Scientist: How does a small helical binder grip a surface that mixes greasy side chains with positive charges and polar groups? The target is a Bacterial toxin 35 domain-containing protein from Priestia, possibly just one domain of it.

Target sequence: MLVQLQAMNENQIHHVIYGSRRSNHYWERLVPNRNWDEIDKIIRLVIKTGQDQKYKKIFKRTKRIEGEPVEVVYLQLKDGSYKLSNAWINFEGKTL

Starting minibinder: MSIEDLIYSLHDIYKELIENASPKEKKKLYKEYLSIMKEIEREMPEEFKDQKDEAKAYADELKSLL

Predicted structure:
């Protein structure tokens, strides 16, 4: 996995791992201990090999990883690197 | 994608775009963001209802970057 991502701070990482009060990200379904290094590898794989989708100017990629529907939202920066915005397992099947 | 994740991601993306834009483009990007948020509220009013405080905070933060 060789996708170049902008470095993330602790708050950004925490949001990706856990989500928010009303939006669980379910990463324990693929990475039981929620280890960021393992989650990061999955995210980079989905950015590299996932299916492109666009919704209201948001670009995301999706891929089933071991049966789990992973979704990743990102922005490609002018220098060719990427900024990860968000990522989750869409276990509940929300269709936005 | 939940509405919470949609709104979070939209804000995060537009924050990055506005922070790196020229002054003239910042205003254009902010108006674009507001238009998209109005579309989301119109299309999913019940889901958006629980996000109004967060959406206002996000919009205020982006406005402060202009």
């Amino acid at each position: 996995m060789l996708v170049q991502l902008q470095a993330m701070n602790e708050n950004q990482i925490h949001h990706v791992i856990y989500g928010s009060r009303r939006s669980n990200h379910y990463w324990e379904r693929l990475v039981p201990n929620r280890n960021w290094d393992e989650i990061d590898k999955i995210i980079r794989l989905v950015i590299k090999t996932g299916q492109d989708q666009k919704y209201k100017k948001i670009f995301k990629r999706t891929k089933r990883i071991e049966g789990e529907p992973v979704e990743v939202v990102y922005l490609q920066l002018k220098d060719g690197s990427y900024k990860l915005s968000n990522a989750w397992i869409n276990f509940e099947g929300k269709t936005l | 994608m939940s509405i919470e994740d949609l709104i979070y991601s939209l804000h995060d993306i537009y924050k990055e775009l506005i922070e790196n834009a020229s002054p003239k483009e910042k205003k254009k990007l902010y108006k674009e963001y507001l238009s998209i948020m109005k579309e989301i509220e119109r299309e999913m009013p019940e889901e958006f209802k629980d996000q109004k405080d967060e959406a206002k905070a996000y919009a205020d933060e982006l406005k402060s970057l202009l």

Colleague: The binder's first helix lies against the target's strands, with its other helices reaching the flanking loops. All structures and outcomes here are computed, not measured.

Scientist: The first design makes M1E, Y8N, Y14D and L17I. Met1 rests on target Trp88 and Leu96, Tyr8 on His15 and Asn86, and Leu17 on Leu75, while Tyr14 grazes Lys57. Is that favourable for binding?

Colleague: No, it is predicted to be strongly unfavourable, and no reliable pose emerges. Replacing methionine and tyrosines with polar residues plausibly removes too much packing surface.

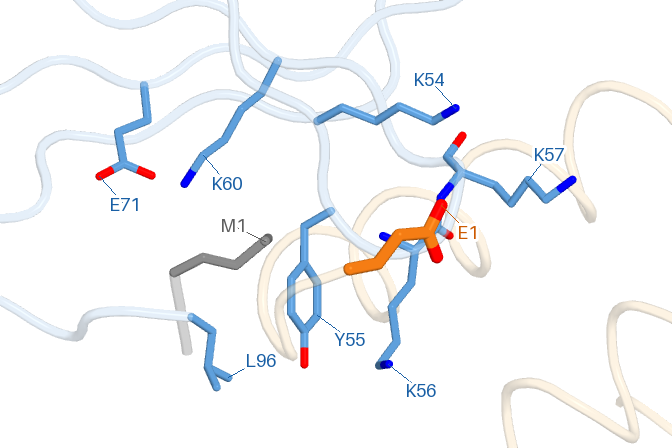
M1E overlaid on the earlier pose near target Tyr55 and Leu96, with the old side chain gray, the new one orange and target residues blue. These views use one predicted model apiece and draw its polar contacts as dashes; the discussion ignores those that don't recur across predictions.

Scientist: Suppose the starting design acquires M1K, D5N and I13Y. Besides Met1's packing, Asp5 hydrogen-bonds to target Ser23, His25 and Asn86, and Ile13 touches Ile58. Which way would binding move?

Colleague: Sharply downward, most likely, with no dependable placement. Asparagine swaps an accepting oxygen for a donor, which could upset that network, though the other mutations may matter too.

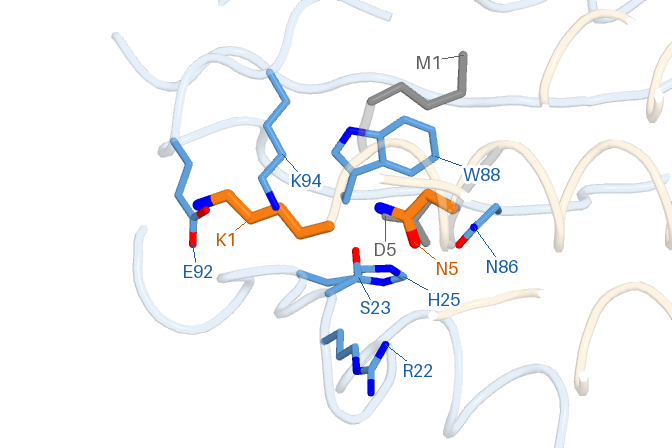
D5N and M1K overlaid on the earlier pose near target Ser23, His25, Asn86 and Trp88.

Scientist: I'm thinking about E16Y, E43R and D50Y. Glu16 lies against target Leu75, Leu77 and Lys83, while Glu43 and Asp50 form salt bridges with Lys56 and Arg22. Worth it?

Colleague: Probably not; predicted binding falls steeply and the pose is uncertain. Shedding acids may hurt against such a basic surface. The starting design remains the running best.

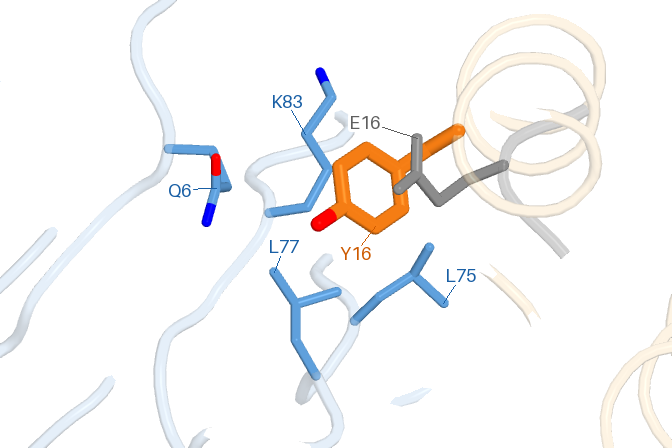
E16Y beside target Leu75, Leu77 and Lys83.

Scientist: Is L6F with L17M, I36Q and Q51E favourable? Leu6 touches target Tyr55, Leu17 touches Leu75, Ile36 lies along Lys56 and Lys57, and Gln51 only brushes Arg22.

Colleague: Yes, predicted binding improves, making this the running best. Phe6 spans target Tyr55, Lys56, Ile58 and Leu96, and Glu51 forms a salt bridge with Arg22. Gln36 hydrogen-bonds to the backbone of Lys57, while Met17 hardly reaches Leu75. Fuller packing and a new charge pair are plausible reasons, though neither is isolated.

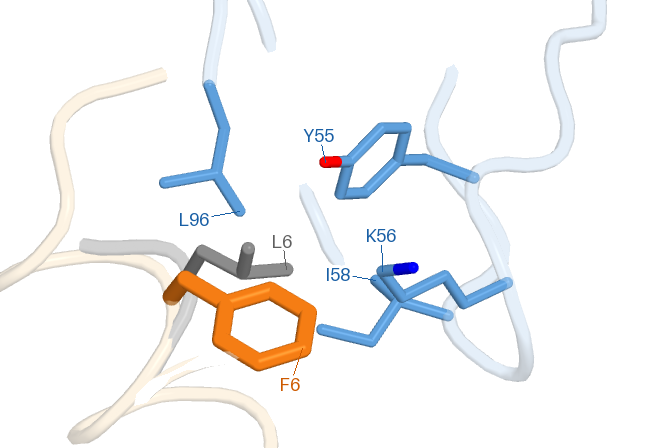
L6F among target Tyr55, Lys56, Ile58 and Leu96.

Scientist: If that design acquires H11K, Q36I and Y58F, where does binding go? Gln36 has its bond to target Lys57; binder His11 and Tyr58 have no lasting target contact.

Colleague: Upward, in the prediction, so these carry forward. The restored Ile36 packs along target Lys56 and Lys57, and binder Glu4 gains a salt bridge with Arg22. Lysine's hydrocarbon stem may suit a nonpolar partner, but Lys11 and Phe58, still off the interface, could help indirectly.

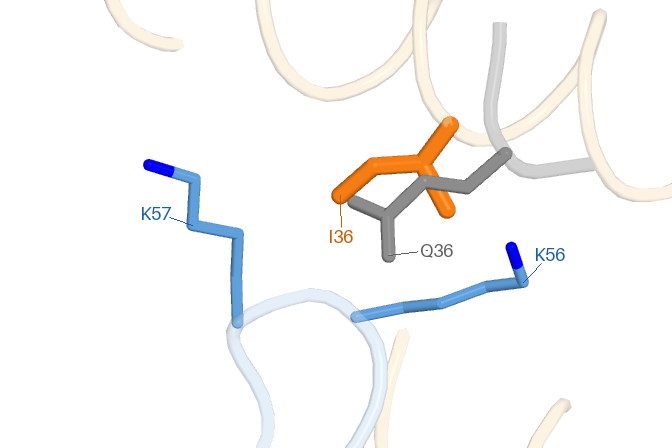
Q36I beside target Lys56 and Lys57.

Scientist: Are I3W, E4W and M17I worth making? Ile3 sits on target Leu96, Glu4 pairs with Arg22, and Met17 now rests on Leu75.

Colleague: Probably not; a large loss is predicted. Trp3 keeps target Leu96, Trp4 lies on Ser20 and Arg22 without a salt bridge, and Ile17 moves to Leu77. The pose shifts and binder Met1 loses its backbone bond to Lys94, suggesting the bulky rings displace the helix.

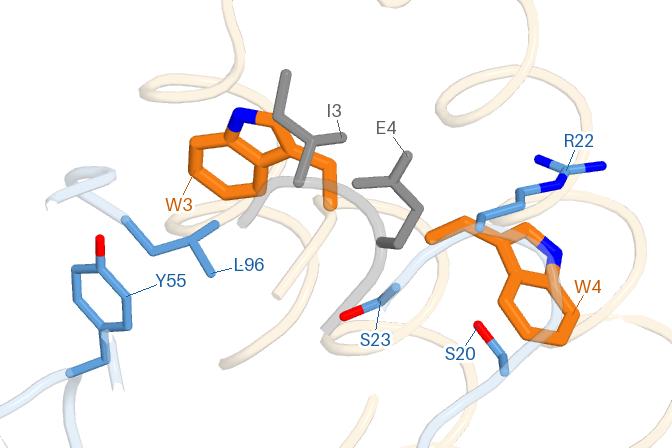
E4W and I3W near target Ser20, Arg22 and Leu96.

Scientist: Would F6L and E43M be favourable? Phe6 covers target Tyr55, Lys56, Ile58 and Leu96, and Glu43 pairs with Lys56.

Colleague: No, predicted binding declines. Leu6 keeps its other partners but misses target Lys56, and Met43 trades the salt bridge for packing on Leu96. Loosening both holds on that lysine may be the cost.

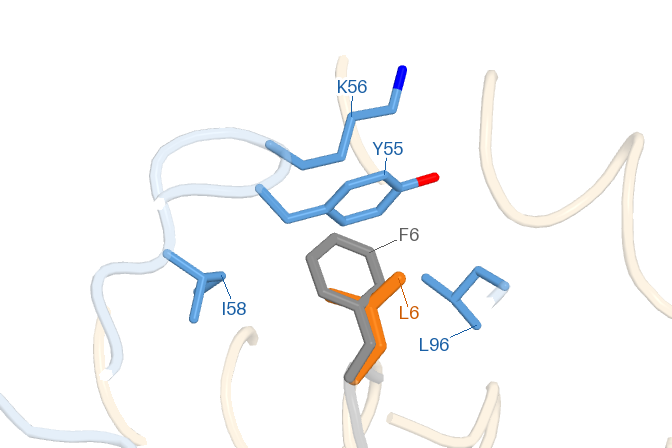
F6L among target Tyr55, Lys56, Ile58 and Leu96.

Scientist: Imagine the running best with E16H and A59S. Glu16 touches target Leu75 and Lys83, while Ala59 has no persistent contact. Which direction?

Colleague: Upward, most likely, and this becomes the running best. His16 touches only target Lys83, and Ser59 stays off the interface. Binder Ile40 gains packing on Lys56 as Glu43 loses its salt bridge. These contacts don't clearly explain the gain.

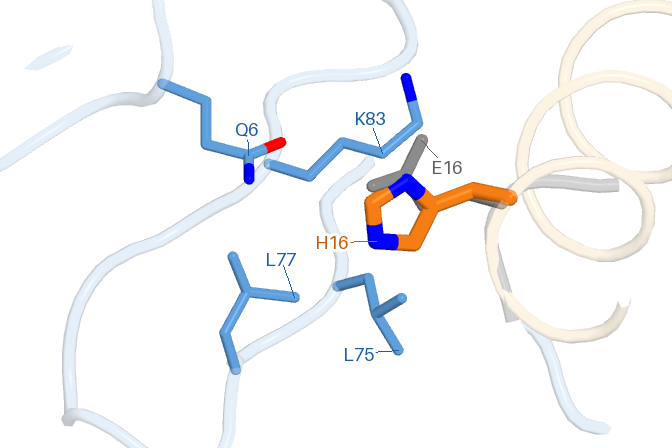
E16H near target Leu75 and Lys83.

Scientist: What about F6V, E39Y and F48L? Phe6 fills its patch, Glu39 pairs with target Lys56, and Phe48 leans on Arg22. Worth it?

Colleague: Probably not; binding is predicted to fall a long way. Val6 reaches only target Leu96, Tyr39 just skims Tyr55, and Leu48 lets go of Arg22. Valine looks too short, though the lost charge pair could contribute.

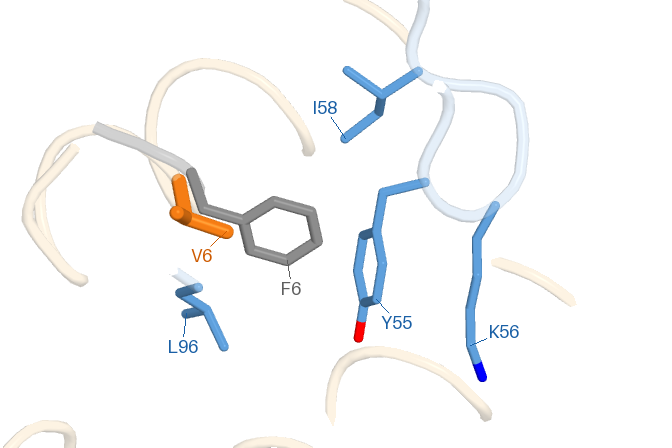
F6V near target Tyr55, Ile58 and Leu96.

Scientist: Is F6K with H16E a favourable change? It replaces the ring on target Tyr55 and Ile58, and the histidine on Lys83.

Colleague: No, the prediction is much worse. Lys6 retains only target Leu96, while Glu16 regains Leu75 alongside Lys83. Earlier running bests accommodate Glu16, so I suspect the positive charge in a greasy patch beside Lys56.

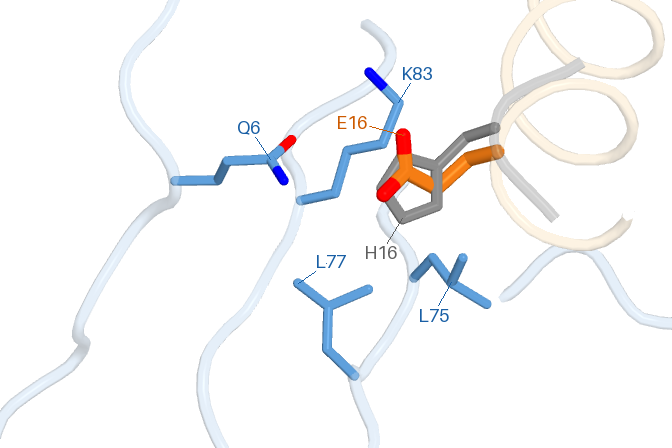
H16E near target Leu75 and Lys83.

Scientist: Say the running best acquires E4D, S9T, H16D and D60N. Glu4 touches target Arg22, Ser9 sits on Val73 and bonds to Ser85, His16 touches Lys83, and Asp60 has no steady partner. Where would binding move?

Colleague: Far downward, by the prediction. Asp4 adds a bond to target Ser20, Thr9 bonds to Asn86 instead of Ser85, Asp16 touches Leu75 and Lys83, and Asn60 stays clear. Binder Met1 loses its backbone bonds to Lys94 and Leu96. Perhaps threonine's extra methyl nudges the helix out of place.

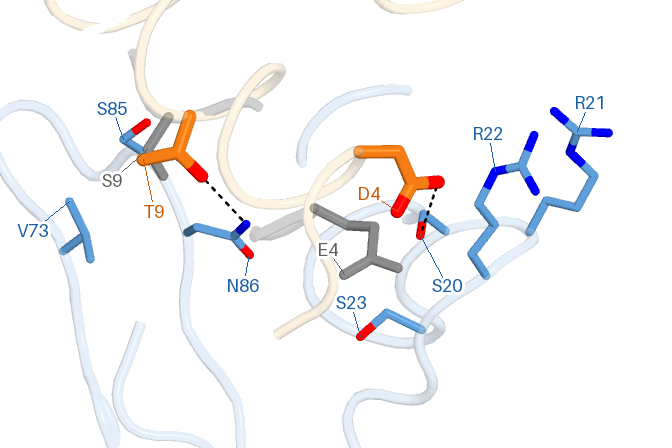
E4D and S9T near target Ser20, Arg22, Val73, Ser85 and Asn86.

Scientist: I'm considering D5S and E51N. Asp5 bonds to target Ser23, His25 and Asn86, and Glu51 pairs with Arg22. Worthwhile?

Colleague: Probably not; predicted binding drops heavily, leaving no trustworthy pose. Serine is probably too short for that network, and asparagine cannot form a salt bridge.

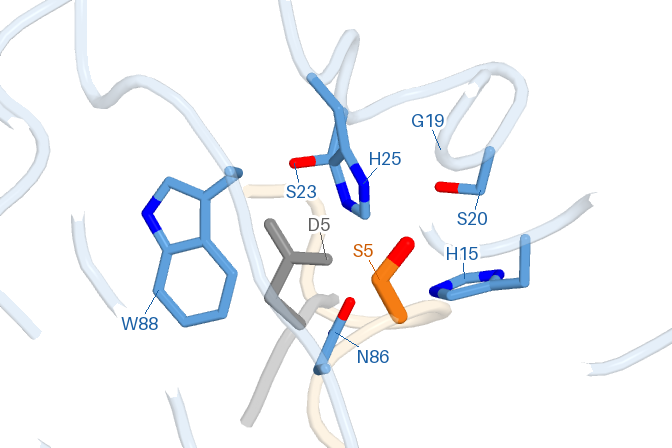
D5S overlaid on the earlier pose near target Ser23, His25 and Asn86.

Scientist: Could D12R and E51D be favourable? Asp12 pairs with target Lys83 and bonds to Ser85; Glu51 pairs with Arg22.

Colleague: No, they are predicted to be very unfavourable. Arg12 reaches target Gln12 and the backbone of Leu84 and Ser85, but brings positive charge close to Lys83. Asp51 keeps its salt bridge, so repulsion is the likelier cause.

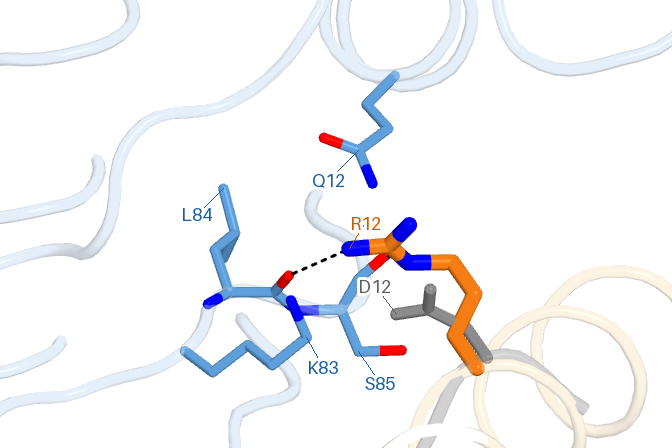
D12R beside target Gln12, Lys83, Leu84 and Ser85.

Scientist: With M1L and I40V, which way would binding go? Met1 packs on target Tyr55 and Trp88 and makes backbone bonds to Lys94 and Leu96. Ile40 touches Lys56.

Colleague: Steeply downward, most likely. Leu1 keeps target Trp88 and the backbone bonds but misses Tyr55, and Val40 loses Lys56. Even conservative swaps can apparently leave gaps here.

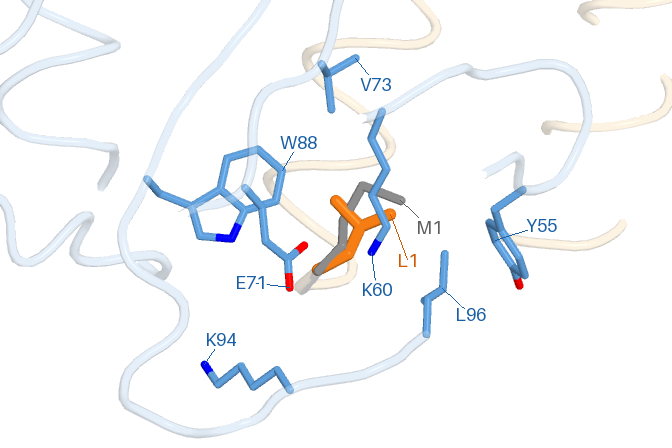
M1L near target Tyr55, Trp88, Lys94 and Leu96.

Scientist: Are E4L, S9N, E43F and E47A worth it? Glu4 touches target Arg22, Ser9 meets Val73 and Ser85, Glu43 grazes Tyr55 and Leu96, and Glu47 has a backbone bond with Arg22.

Colleague: Probably not; a severe loss is predicted, without a settled pose. Asparagine may crowd the space serine occupies, and removing acids may weaken attraction to the target.

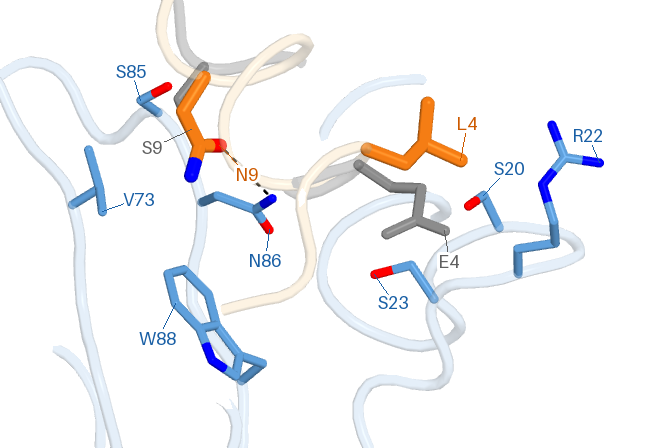
S9N and E4L near target Arg22, Val73, Ser85 and Asn86.

Scientist: Is E4S with H16D and I40Q favourable? The old residues touch target Arg22, Lys83 and Lys56, respectively.

Colleague: No, predicted binding weakens. Ser4 bonds to target Ser20, Asp16 stays on Lys83, and Gln40 bonds to Tyr55. Binder Asp12 loses its salt bridge and Ile13 leaves target Ile58, and the new hydrogen bonds apparently don't compensate.

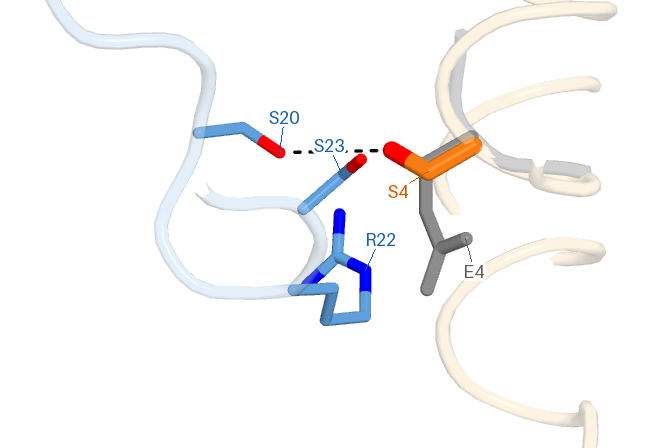
E4S near target Ser20, Arg22 and Ser23.

Scientist: Which design is best overall?

Colleague: The one that gains E16H and A59S, on top of L6F, H11K, L17M, Q51E and Y58F. It is predicted to bind far better than the start, with a confidently modelled interface.

Its sequence: MSIEDFIYSLKDIYKHMIENASPKEKKKLYKEYLSIMKEIEREMPEEFKDEKDEAKAFSDELKSLL

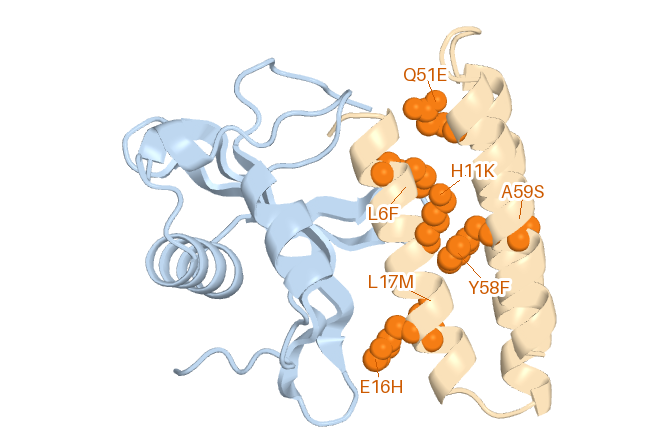
The final complex, with the target pale blue, the binder pale orange and side chains that differ from the start as orange spheres.

Scientist: So what does this target want from a binder?

Colleague: The mutations come in groups, so single positions are judged by inference. The predictions favour nonpolar packing from binder Met1, reaching target Tyr55 and Trp88, and an aromatic Phe6 across Tyr55, Lys56, Ile58 and Leu96. Binder Ile36 and Ile40 cover the stem of target Lys56.

They also favour well-placed acids: binder Asp5 at target Ser23, His25 and Asn86, Asp12 at Lys83, Glu39 at Lys56 and Glu51 at Arg22. A small Ser9 suits the space by target Val73 and Ser85, and histidine at binder position 16 is favoured more tentatively.

They disfavour charged residues at binder positions 1 and 6, smaller side chains at 6 and 40, larger ones at 9, paired tryptophans at 3 and 4, losing Asp5, and a positive charge facing target Lys83.